Supplementary Note: Sequence edits in a three-helix minibinder against a bacterial ferredoxin

The surface covered by the binder joins an acidic helix to a loop rich in glycine and cysteine, with a few basic residues at its edges. It belongs to a bacterial ferredoxin, one of a family of small iron-sulfur proteins that carry electrons. All structures and binding effects described here are computed, and none has been measured.

Target sequence (ferredoxin): MPTIIFHSPDGSSHKVDARVGASAMETAVKVGVPGIVAECGGALSCATCHVFVDSAWIAATGIADEFEDEMLDDAETPRTPTSRLSCQIRVTDDLDGLELTIAPEQ

Starting binder sequence (85 residues): SHEAILRAFRRVYRLRLAGRRREADRLAAEVLRAVKEMMRRVYRRFLELPRRYGLSEEEIRARWRAYLRGYREYVREELRRARRQ

In silico complex, binder last:
Amino acid sequence: MPTIIFHSPDGSSHKVDARVGASAMETAVKVGVPGIVAECGGALSCATCHVFVDSAWIAATGIADEFEDEMLDDAETPRTPTSRLSCQIRVTDDLDGLELTIAPEQ
Amino acid sequence: SHEAILRAFRRVYRLRLAGRRREADRLAAEVLRAVKEMMRRVYRRFLELPRRYGLSEEEIRARWRAYLRGYREYVREELRRARRQ
């Protein structure tokens, strides 16, 4: 079972078991990781699941599609080149050990 | 339609509350795919605007952005409303 490491805005780190096929957002919300709001519940109609992907994981997680890219421009914390919406990151076995930093404002 | 999308996302929310996470995840993925397909169809209609109205690329992009913003605001408000009930 893959694990994902979430770095919350309060400085805490949370290593969470993920189910293949779930999103990174669903993984965090399942166990109550601080800092993910997910107001739309993954409906791609908000930008409140904003994370920064650790540099070692950029290639494995890929880039935002054109729809997600437009949504990231609305994020409360300004986007960076490593920004993704965590609801759009599907967990696979290749992502075991994925490190995500939750944006400080959602 | 927007109503069908909202109904499906409300069901995802209810499945999560019931602890039926695998079902919720599958439905969410299906709904997201349908939303993206719908948005691509709407975007293609926006590409027809230069022929019809003589709009510049910048004007088309601005109208597209406004459409997306309206969709997002509508869905967010309706889902927020559903959670309060």

On the target, E66, F67, E70, M71 and D74 line the acidic helix, and E39 to C46 form the loop. R19, E26 and K30 lie to one side, with C87, Q88 and R90 nearby. The starting binder meets this surface with all three helices. On helix 1, F9 packs against A43 and R16 pairs with E26. On helix 2, D25 pairs with R19, L32 rests on L44, K36 pairs with D65, and M39 covers F67. On helix 3, arginines face E39, E70 and D74, while L68, V75 and L79 supply nonpolar contacts. Each trial below edits the running best, which at first is this design.

Trial 1 makes the edit R76→Y on binder helix 3. Predicted binding is weaker, and the starting design remains the running best. R76 packs against target E39 and forms a salt bridge with it. The model does not place Y76 reliably, so its own contacts are unknown. A plausible reason is that a bulky, uncharged ring suits this acidic spot poorly.

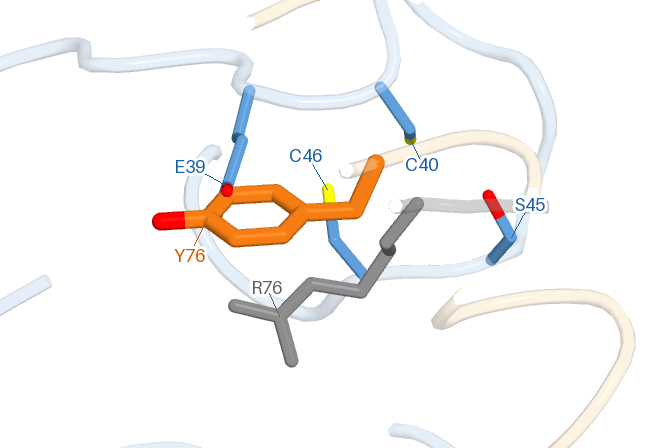
R76→Y, laid onto the earlier pose, near target E39, C40, S45 and C46; old side chain gray, new one orange, target residues blue. Each close-up shows one of several predicted models, with close polar atoms joined by dashes; the text goes by what most predictions agree on, which may be fewer bonds.

Trial 2 tests L32→R on helix 2. The edit is not kept, because computed binding goes down. L32 packs on target L44; where R32 would go is not predicted with confidence. Placing a charge beside a nonpolar leucine is probably unfavorable.

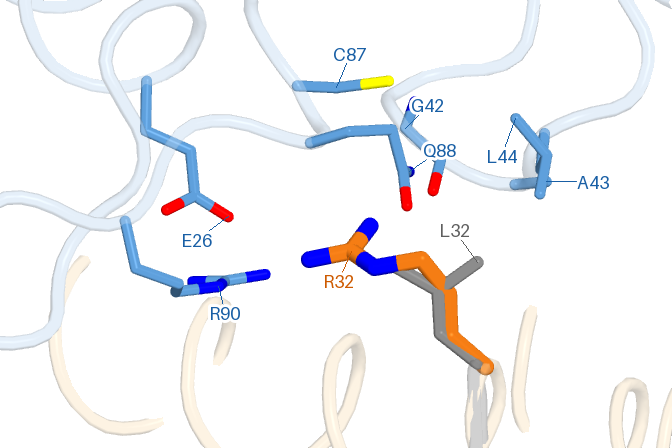
L32→R, laid onto the earlier pose, with target L44, Q88 and R90 among the residues drawn.

Trial 3 combines A29→L on helix 2 with R72→M on helix 3. Computed binding goes down, and the running best is unchanged. A29 only grazes target R90, whereas R72 packs on S45 and M71 and pairs with D74. Neither new side chain has a dependable position. Methionine cannot offer D74 a charge, which may contribute, but the two edits are not separated.

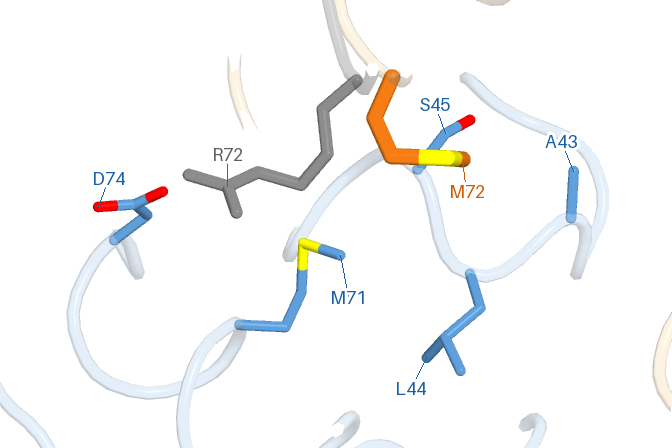
R72→M, laid onto the earlier pose, near target A43, L44, S45, M71 and D74.

Trial 4 returns to helix 3 with R76→S. Predicted binding is about the same, so the edit is not carried forward. The packing and salt bridge with target E39 disappear, and S76 makes only slight contact with S45. The E39 salt bridge therefore seems to add little to the prediction, and a small polar residue appears tolerable here.

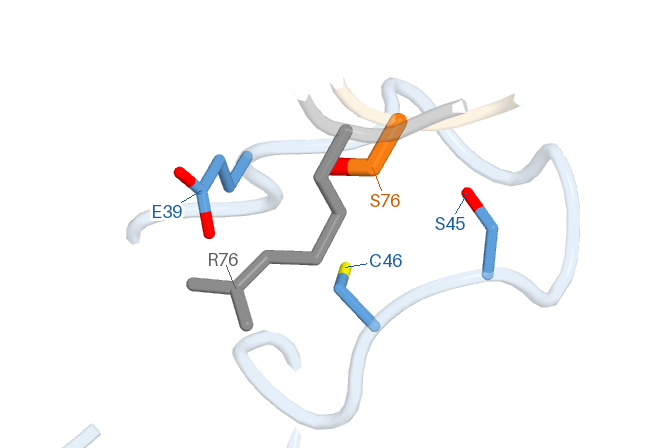
R76→S beside target E39, S45 and C46.

Trial 5 makes Y71→F/R72→L/V75→M, all on helix 3. Predicted binding is weaker, and the starting design still stands. Y71 lightly touches target A43, L44 and S45; R72 packs on S45 and M71 and pairs with D74; V75 packs on S45. None of the replacements is confidently placed. Leucine, like any uncharged residue, gives up the pairing with D74, a possible cause, although the trial cannot assign the loss to one edit.

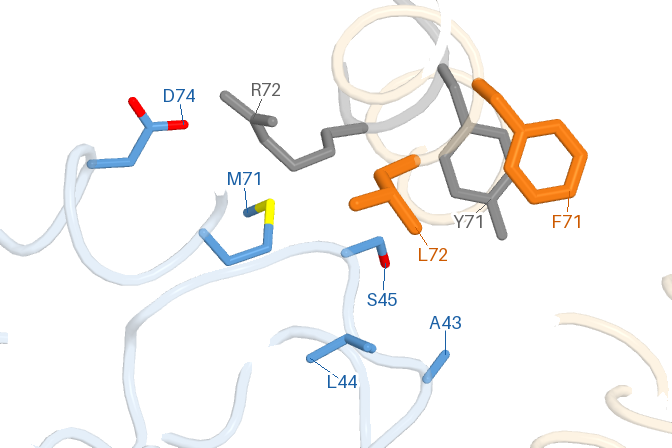
R72→L and Y71→F near target A43, L44, S45, M71 and D74.

Trial 6 reverses a charge at the start of helix 2 with R21→D. Predicted binding hardly changes, and the edit is set aside. R21 sits close to target R19 and K30 without firm contact, while D21 forms salt bridges with both. Elsewhere, however, R16 loses its hydrogen bond to the backbone of G41, and L68 loses its packing on F67. The new charge pairs and these losses may roughly cancel.

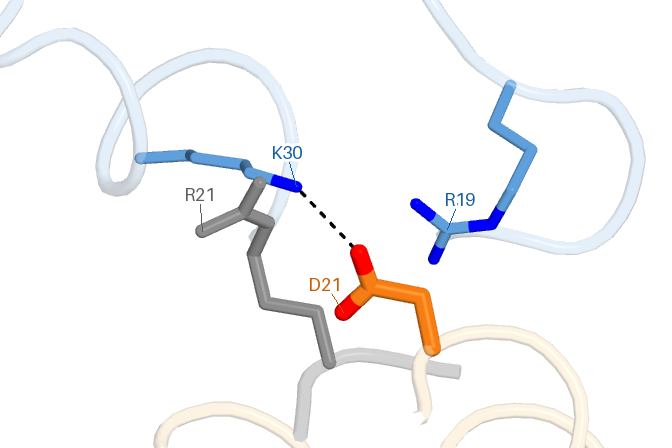
R21→D beside target R19 and K30.

Trial 7 joins D25→G on helix 2 to Y71→M on helix 3. The result is weaker predicted binding, and neither edit is retained. D25 forms a salt bridge with target R19 and packs on A22 and E26, although its charge is also close to that of E26. Y71 has only light loop contacts. The model gives no reliable position for either new residue. Glycine has no side chain to replace those contacts of D25, which may matter, but Y71→M could also contribute.

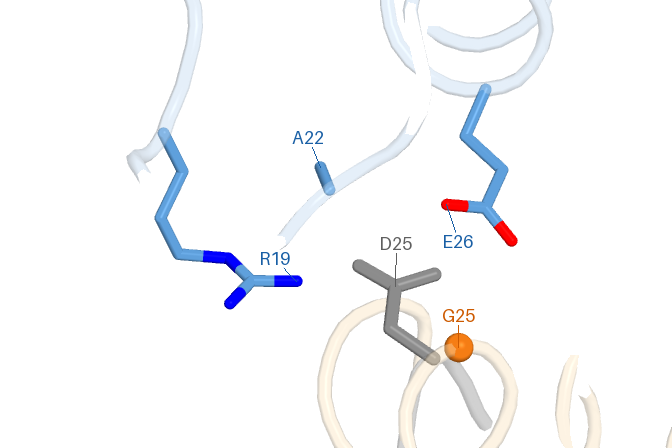
D25→G, laid onto the earlier pose, near target R19, A22 and E26.

Trial 8 places the opposite charge at an earlier position, with L32→E. Again computed binding goes down, and the running best stays put. L32's packing on target L44 is the contact at stake, and E32 has no trustworthy placement. Since arginine also does worse here, a charge of either sign appears unsuited to this nonpolar neighbor.

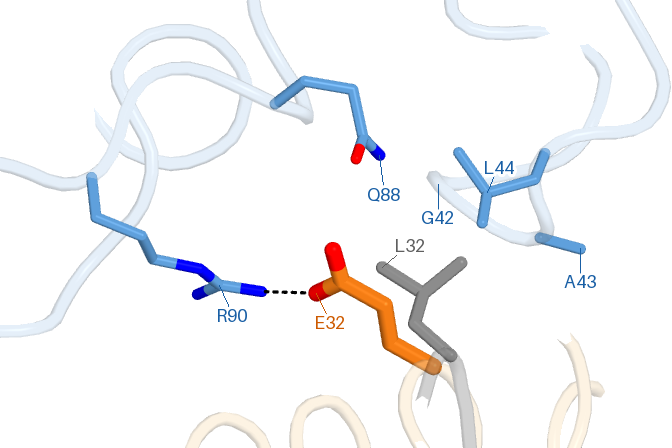
L32→E near target G42, A43, L44, Q88 and R90.

Trial 9 edits two helix 3 arginines, R61→Y/R65→F. Predicted binding is weaker, so both arginines remain. Each forms a salt bridge with target E70, and the modelled positions of their aromatic replacements are uncertain. Neither ring carries a charge to answer the glutamate, a likely reason for the drop, though the edits' shares are unknown.

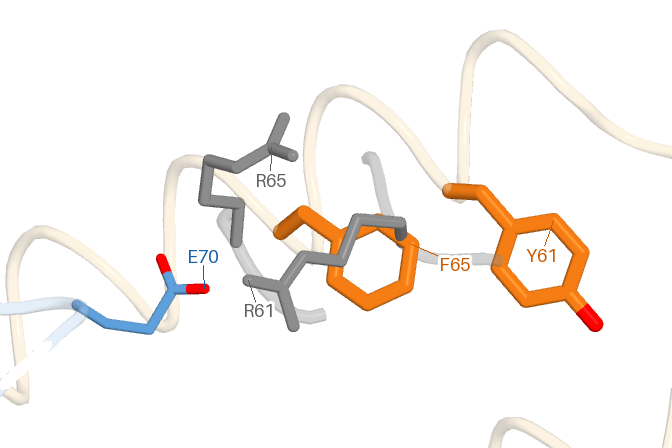
R65→F and R61→Y, laid onto the earlier pose, near target E70.

Trial 10 pairs D25→L with A29→G on helix 2. Computed binding goes down once more, with no change to the running best. D25 offers its salt bridge to target R19 and packs on A22 and E26, while A29 only skims R90. The replacements cannot be placed with confidence. Leucine has no charge for R19, which may weaken this corner, but A29→G is not tested separately.

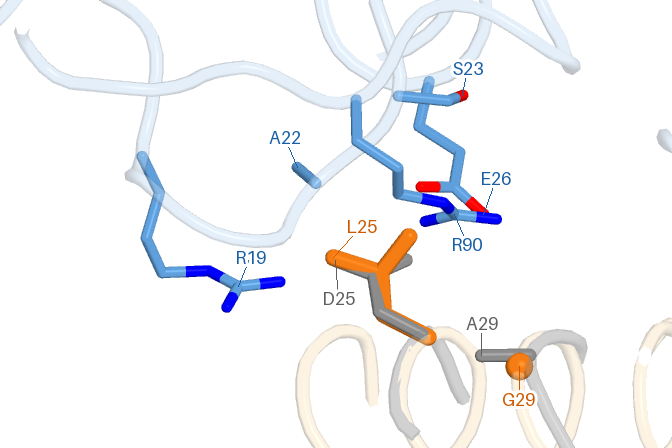
D25→L and A29→G, laid onto the earlier pose, near target R19, A22, S23, E26 and R90.

Trial 11 makes one edit, A28→W, in the middle of helix 2. Predicted binding is stronger, and this design becomes the running best. A28 has no steady target contact. W28 packs on S23 and C87, and its side chain hydrogen-bonds to the backbone of G42. R21 also gains packing on R19 and a salt bridge with E26, while L68 loses its packing on F67. The large aromatic side chain probably helps by filling space that alanine leaves open.

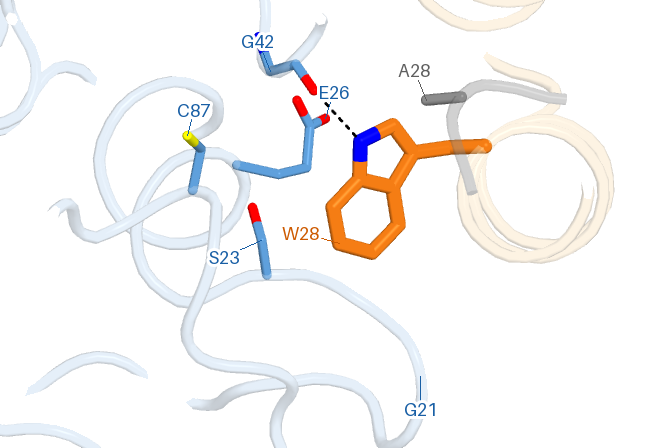
A28→W among target G21, S23, E26, G42 and C87.

Trial 12 makes M39→L, also on helix 2. Computed binding goes up, and the edit is carried forward alongside W28. Both methionine and leucine pack on target F67, so the contact at position 39 is much the same. W28 additionally packs on R90. These contacts do not clearly explain the gain, but the prediction favors leucine over methionine here.

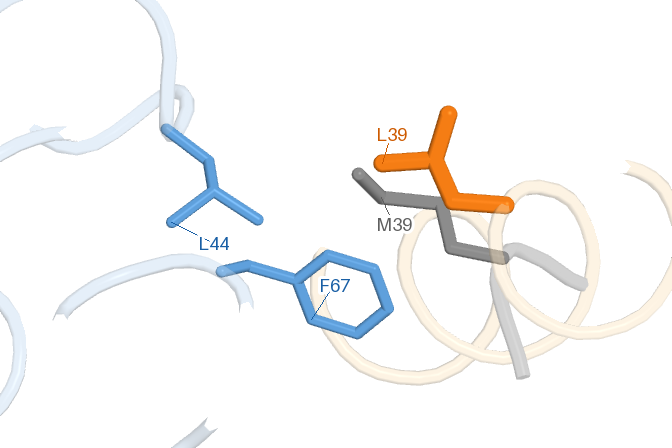
M39→L near target L44 and F67.

Trial 13 changes all three helices with F9→Y/R40→Y/R65→H. Predicted binding is far weaker, and the running best is kept. F9 packs on target A43, R40 pairs with E66 and packs on F67, and R65 packs on and pairs with E70. None of the new side chains has a confident position. Two arginines facing acidic residues are lost together, which may account for part of the fall; the contribution of F9→Y is unknown.

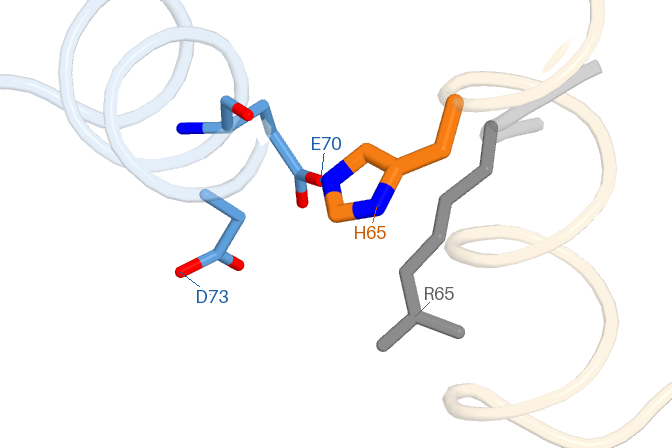
R65→H near target E70 and D73.

Trial 14 brings together R21→F/L32→N on helix 2 and L68→F on helix 3. Predicted binding is far stronger, and all three edits enter the running best. F21 trades R21's salt bridge with E26 for packing on R19 and K30. N32 gives up packing on L44 and hydrogen-bonds to Q88. F68 reaches F67, E70 and M71, where L68 packs on E70 alone. W64 gains a hydrogen bond to E70, although R65 loses its salt bridge there. Broader aromatic contact is a likely contributor, but no single edit can be credited.

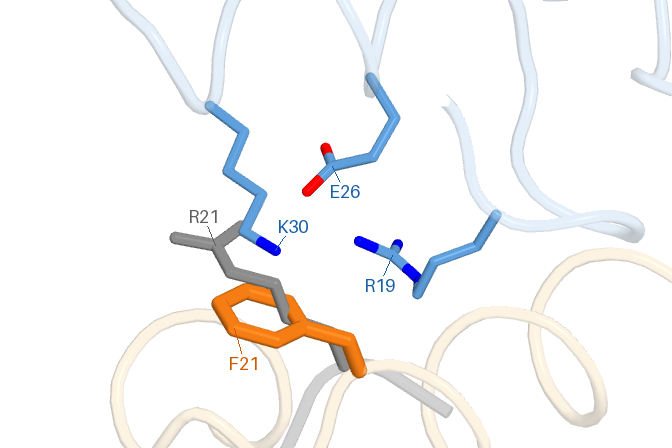
R21→F near target R19, E26 and K30.

Trial 15 introduces two lysines, R10→K on helix 1 and Y43→K on helix 2. Computed binding goes up, and the pair is carried forward. Position 10 has no steady target contact before or after. Y43 has none either, but K43 forms a salt bridge with E66, and R76 gains packing on S45 and C46. The new charge pair at position 43 is the more visible reason, though the edits are not isolated.

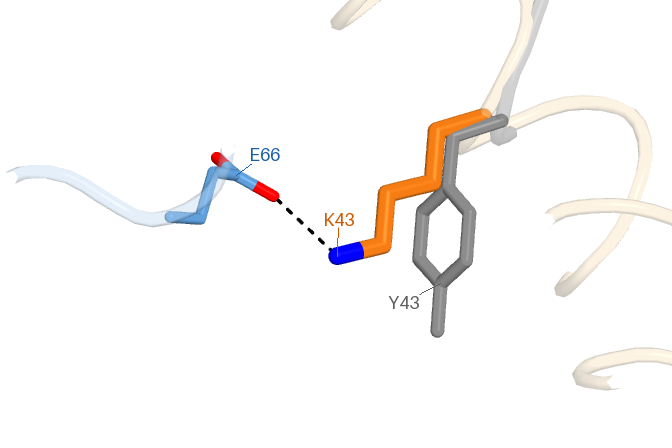
Y43→K beside target E66.

Trial 16 tests W64→H on helix 3. Predicted binding is far weaker, and W64 stays. The tryptophan packs on target F67 and hydrogen-bonds to E70; H64 has no steady contact with the target. W28 also loses its packing on R90, and R76 its packing on S45 and C46. Histidine is smaller and more polar, so it probably cannot replace tryptophan's cover over F67.

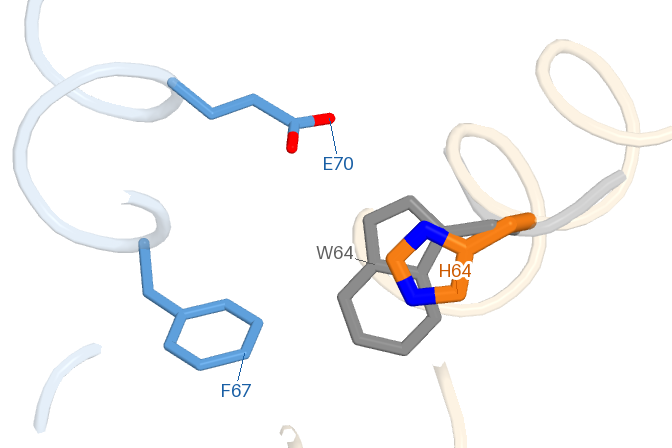
W64→H near target F67 and E70.

Trial 17 combines L39→V on helix 2 with R83→K on helix 3. A large drop in predicted binding follows, and neither edit is adopted. V39 still packs on target F67, and K83 still hydrogen-bonds to the backbone of E39. R40 and W64 lose packing on F67, while V35 and K43 gain contacts. Valine's smaller size may loosen the F67 cluster, but the contacts do not fully explain so large a fall.

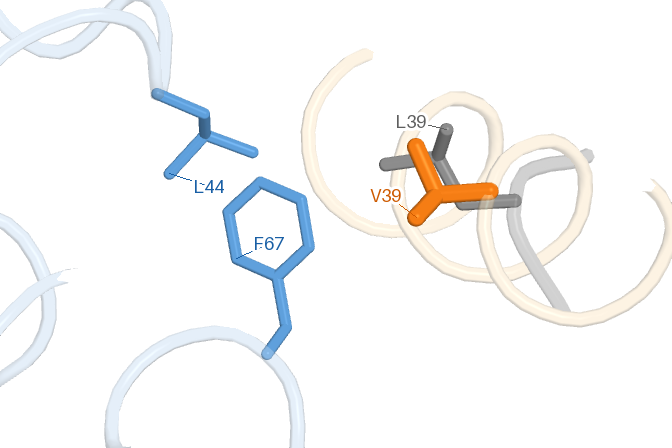
L39→V near target L44 and F67.

Trial 18 makes F68→L/R83→H on helix 3. Predicted binding is far weaker, leaving the running best as it was. F68 packs on target F67, E70 and M71, while L68 barely reaches E70. H83 loses the hydrogen bond to the backbone of E39, and contacts of R69 with D74 and of R76 with S45 and C46 also go. Leucine's smaller, nonaromatic side chain may cover the helix less well, but R83→H could share the blame.

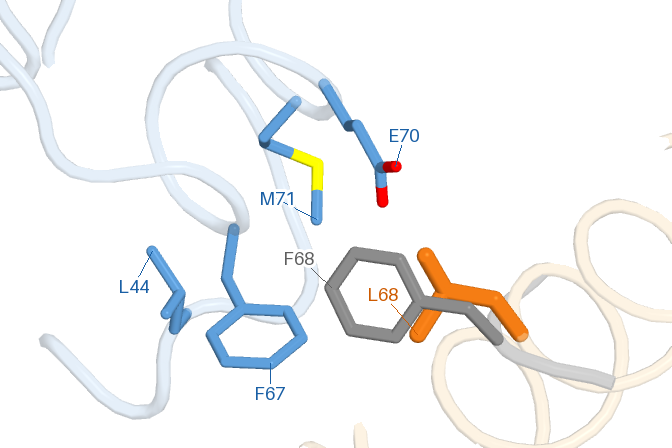
F68→L near target L44, F67, E70 and M71.

Trial 19 pairs R16→M on helix 1 with D25→E on helix 2. Computed binding goes down by a large margin, and both original residues are retained. R16 packs on and pairs with target E26 and hydrogen-bonds to the backbone of G41; M16 only brushes V29. E25 keeps the salt bridge with R19 and the packing on A22. Losing R16's charge is therefore a plausible main cause, although the longer acid at position 25 is not cleared.

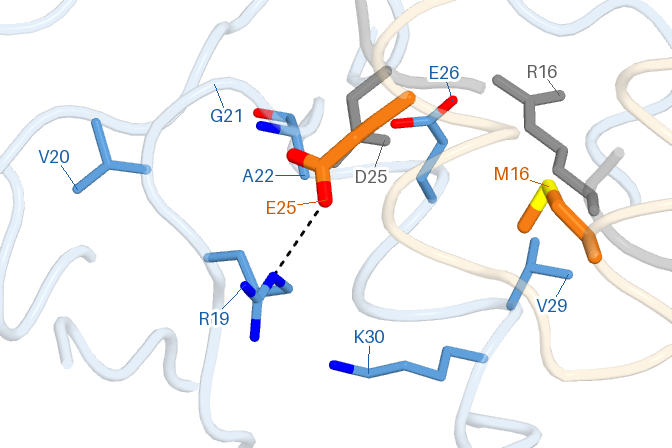
D25→E and R16→M among target R19, G21, A22, E26, V29 and K30.

The overall best is the design from trial 15, with predicted binding far stronger than the start. It carries R10→K, R21→F, A28→W, L32→N, M39→L, Y43→K and L68→F.

Final binder sequence: SHEAILRAFKRVYRLRLAGRFREADRLWAEVNRAVKEMLRRVKRRFLELPRRYGLSEEEIRARWRAYFRGYREYVREELRRARRQ

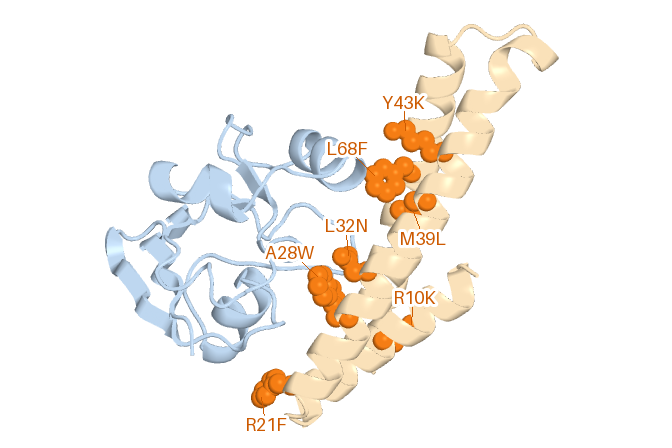
The whole final complex, target pale blue and binder pale orange, with side chains that differ from the start shown as orange spheres.

Taken together, the predictions favor a binder that covers F67 with nonpolar and aromatic side chains and surrounds that center with matched charges. W64 has the clearest support, since W64→H alone brings a large predicted loss. Leucine at position 39 is favored over methionine, while valine looks poor in a paired trial. Phenylalanine at 68 appears useful, but it was always changed alongside other residues. Near the glycine-rich loop, a large aromatic at position 28 is favored, as A28→W alone shows.

Charge should follow the target. Arginine at 16 faces E26, arginine at 72 faces D74, and lysine at 43 faces E66. Aspartate at 25 faces R19. Every replacement tried at 16, 25 or 72 accompanies weaker predicted binding, but always in combination. The arginines at 61 and 65 are less certain: their joint replacement is unfavorable, yet the best design no longer relies on R65's salt bridge with E70.

Position 32, beside L44 and Q88, disfavors either charge; neutral, polar asparagine fits within a successful combination. Position 76 tolerates serine but not tyrosine, so size may matter more there than the salt bridge with E39. At position 21, aspartate changes little, while phenylalanine belongs to a favorable set. The main things to avoid are charges against L44, small or polar replacements over F67, and uncharged residues where an acidic partner is already well matched.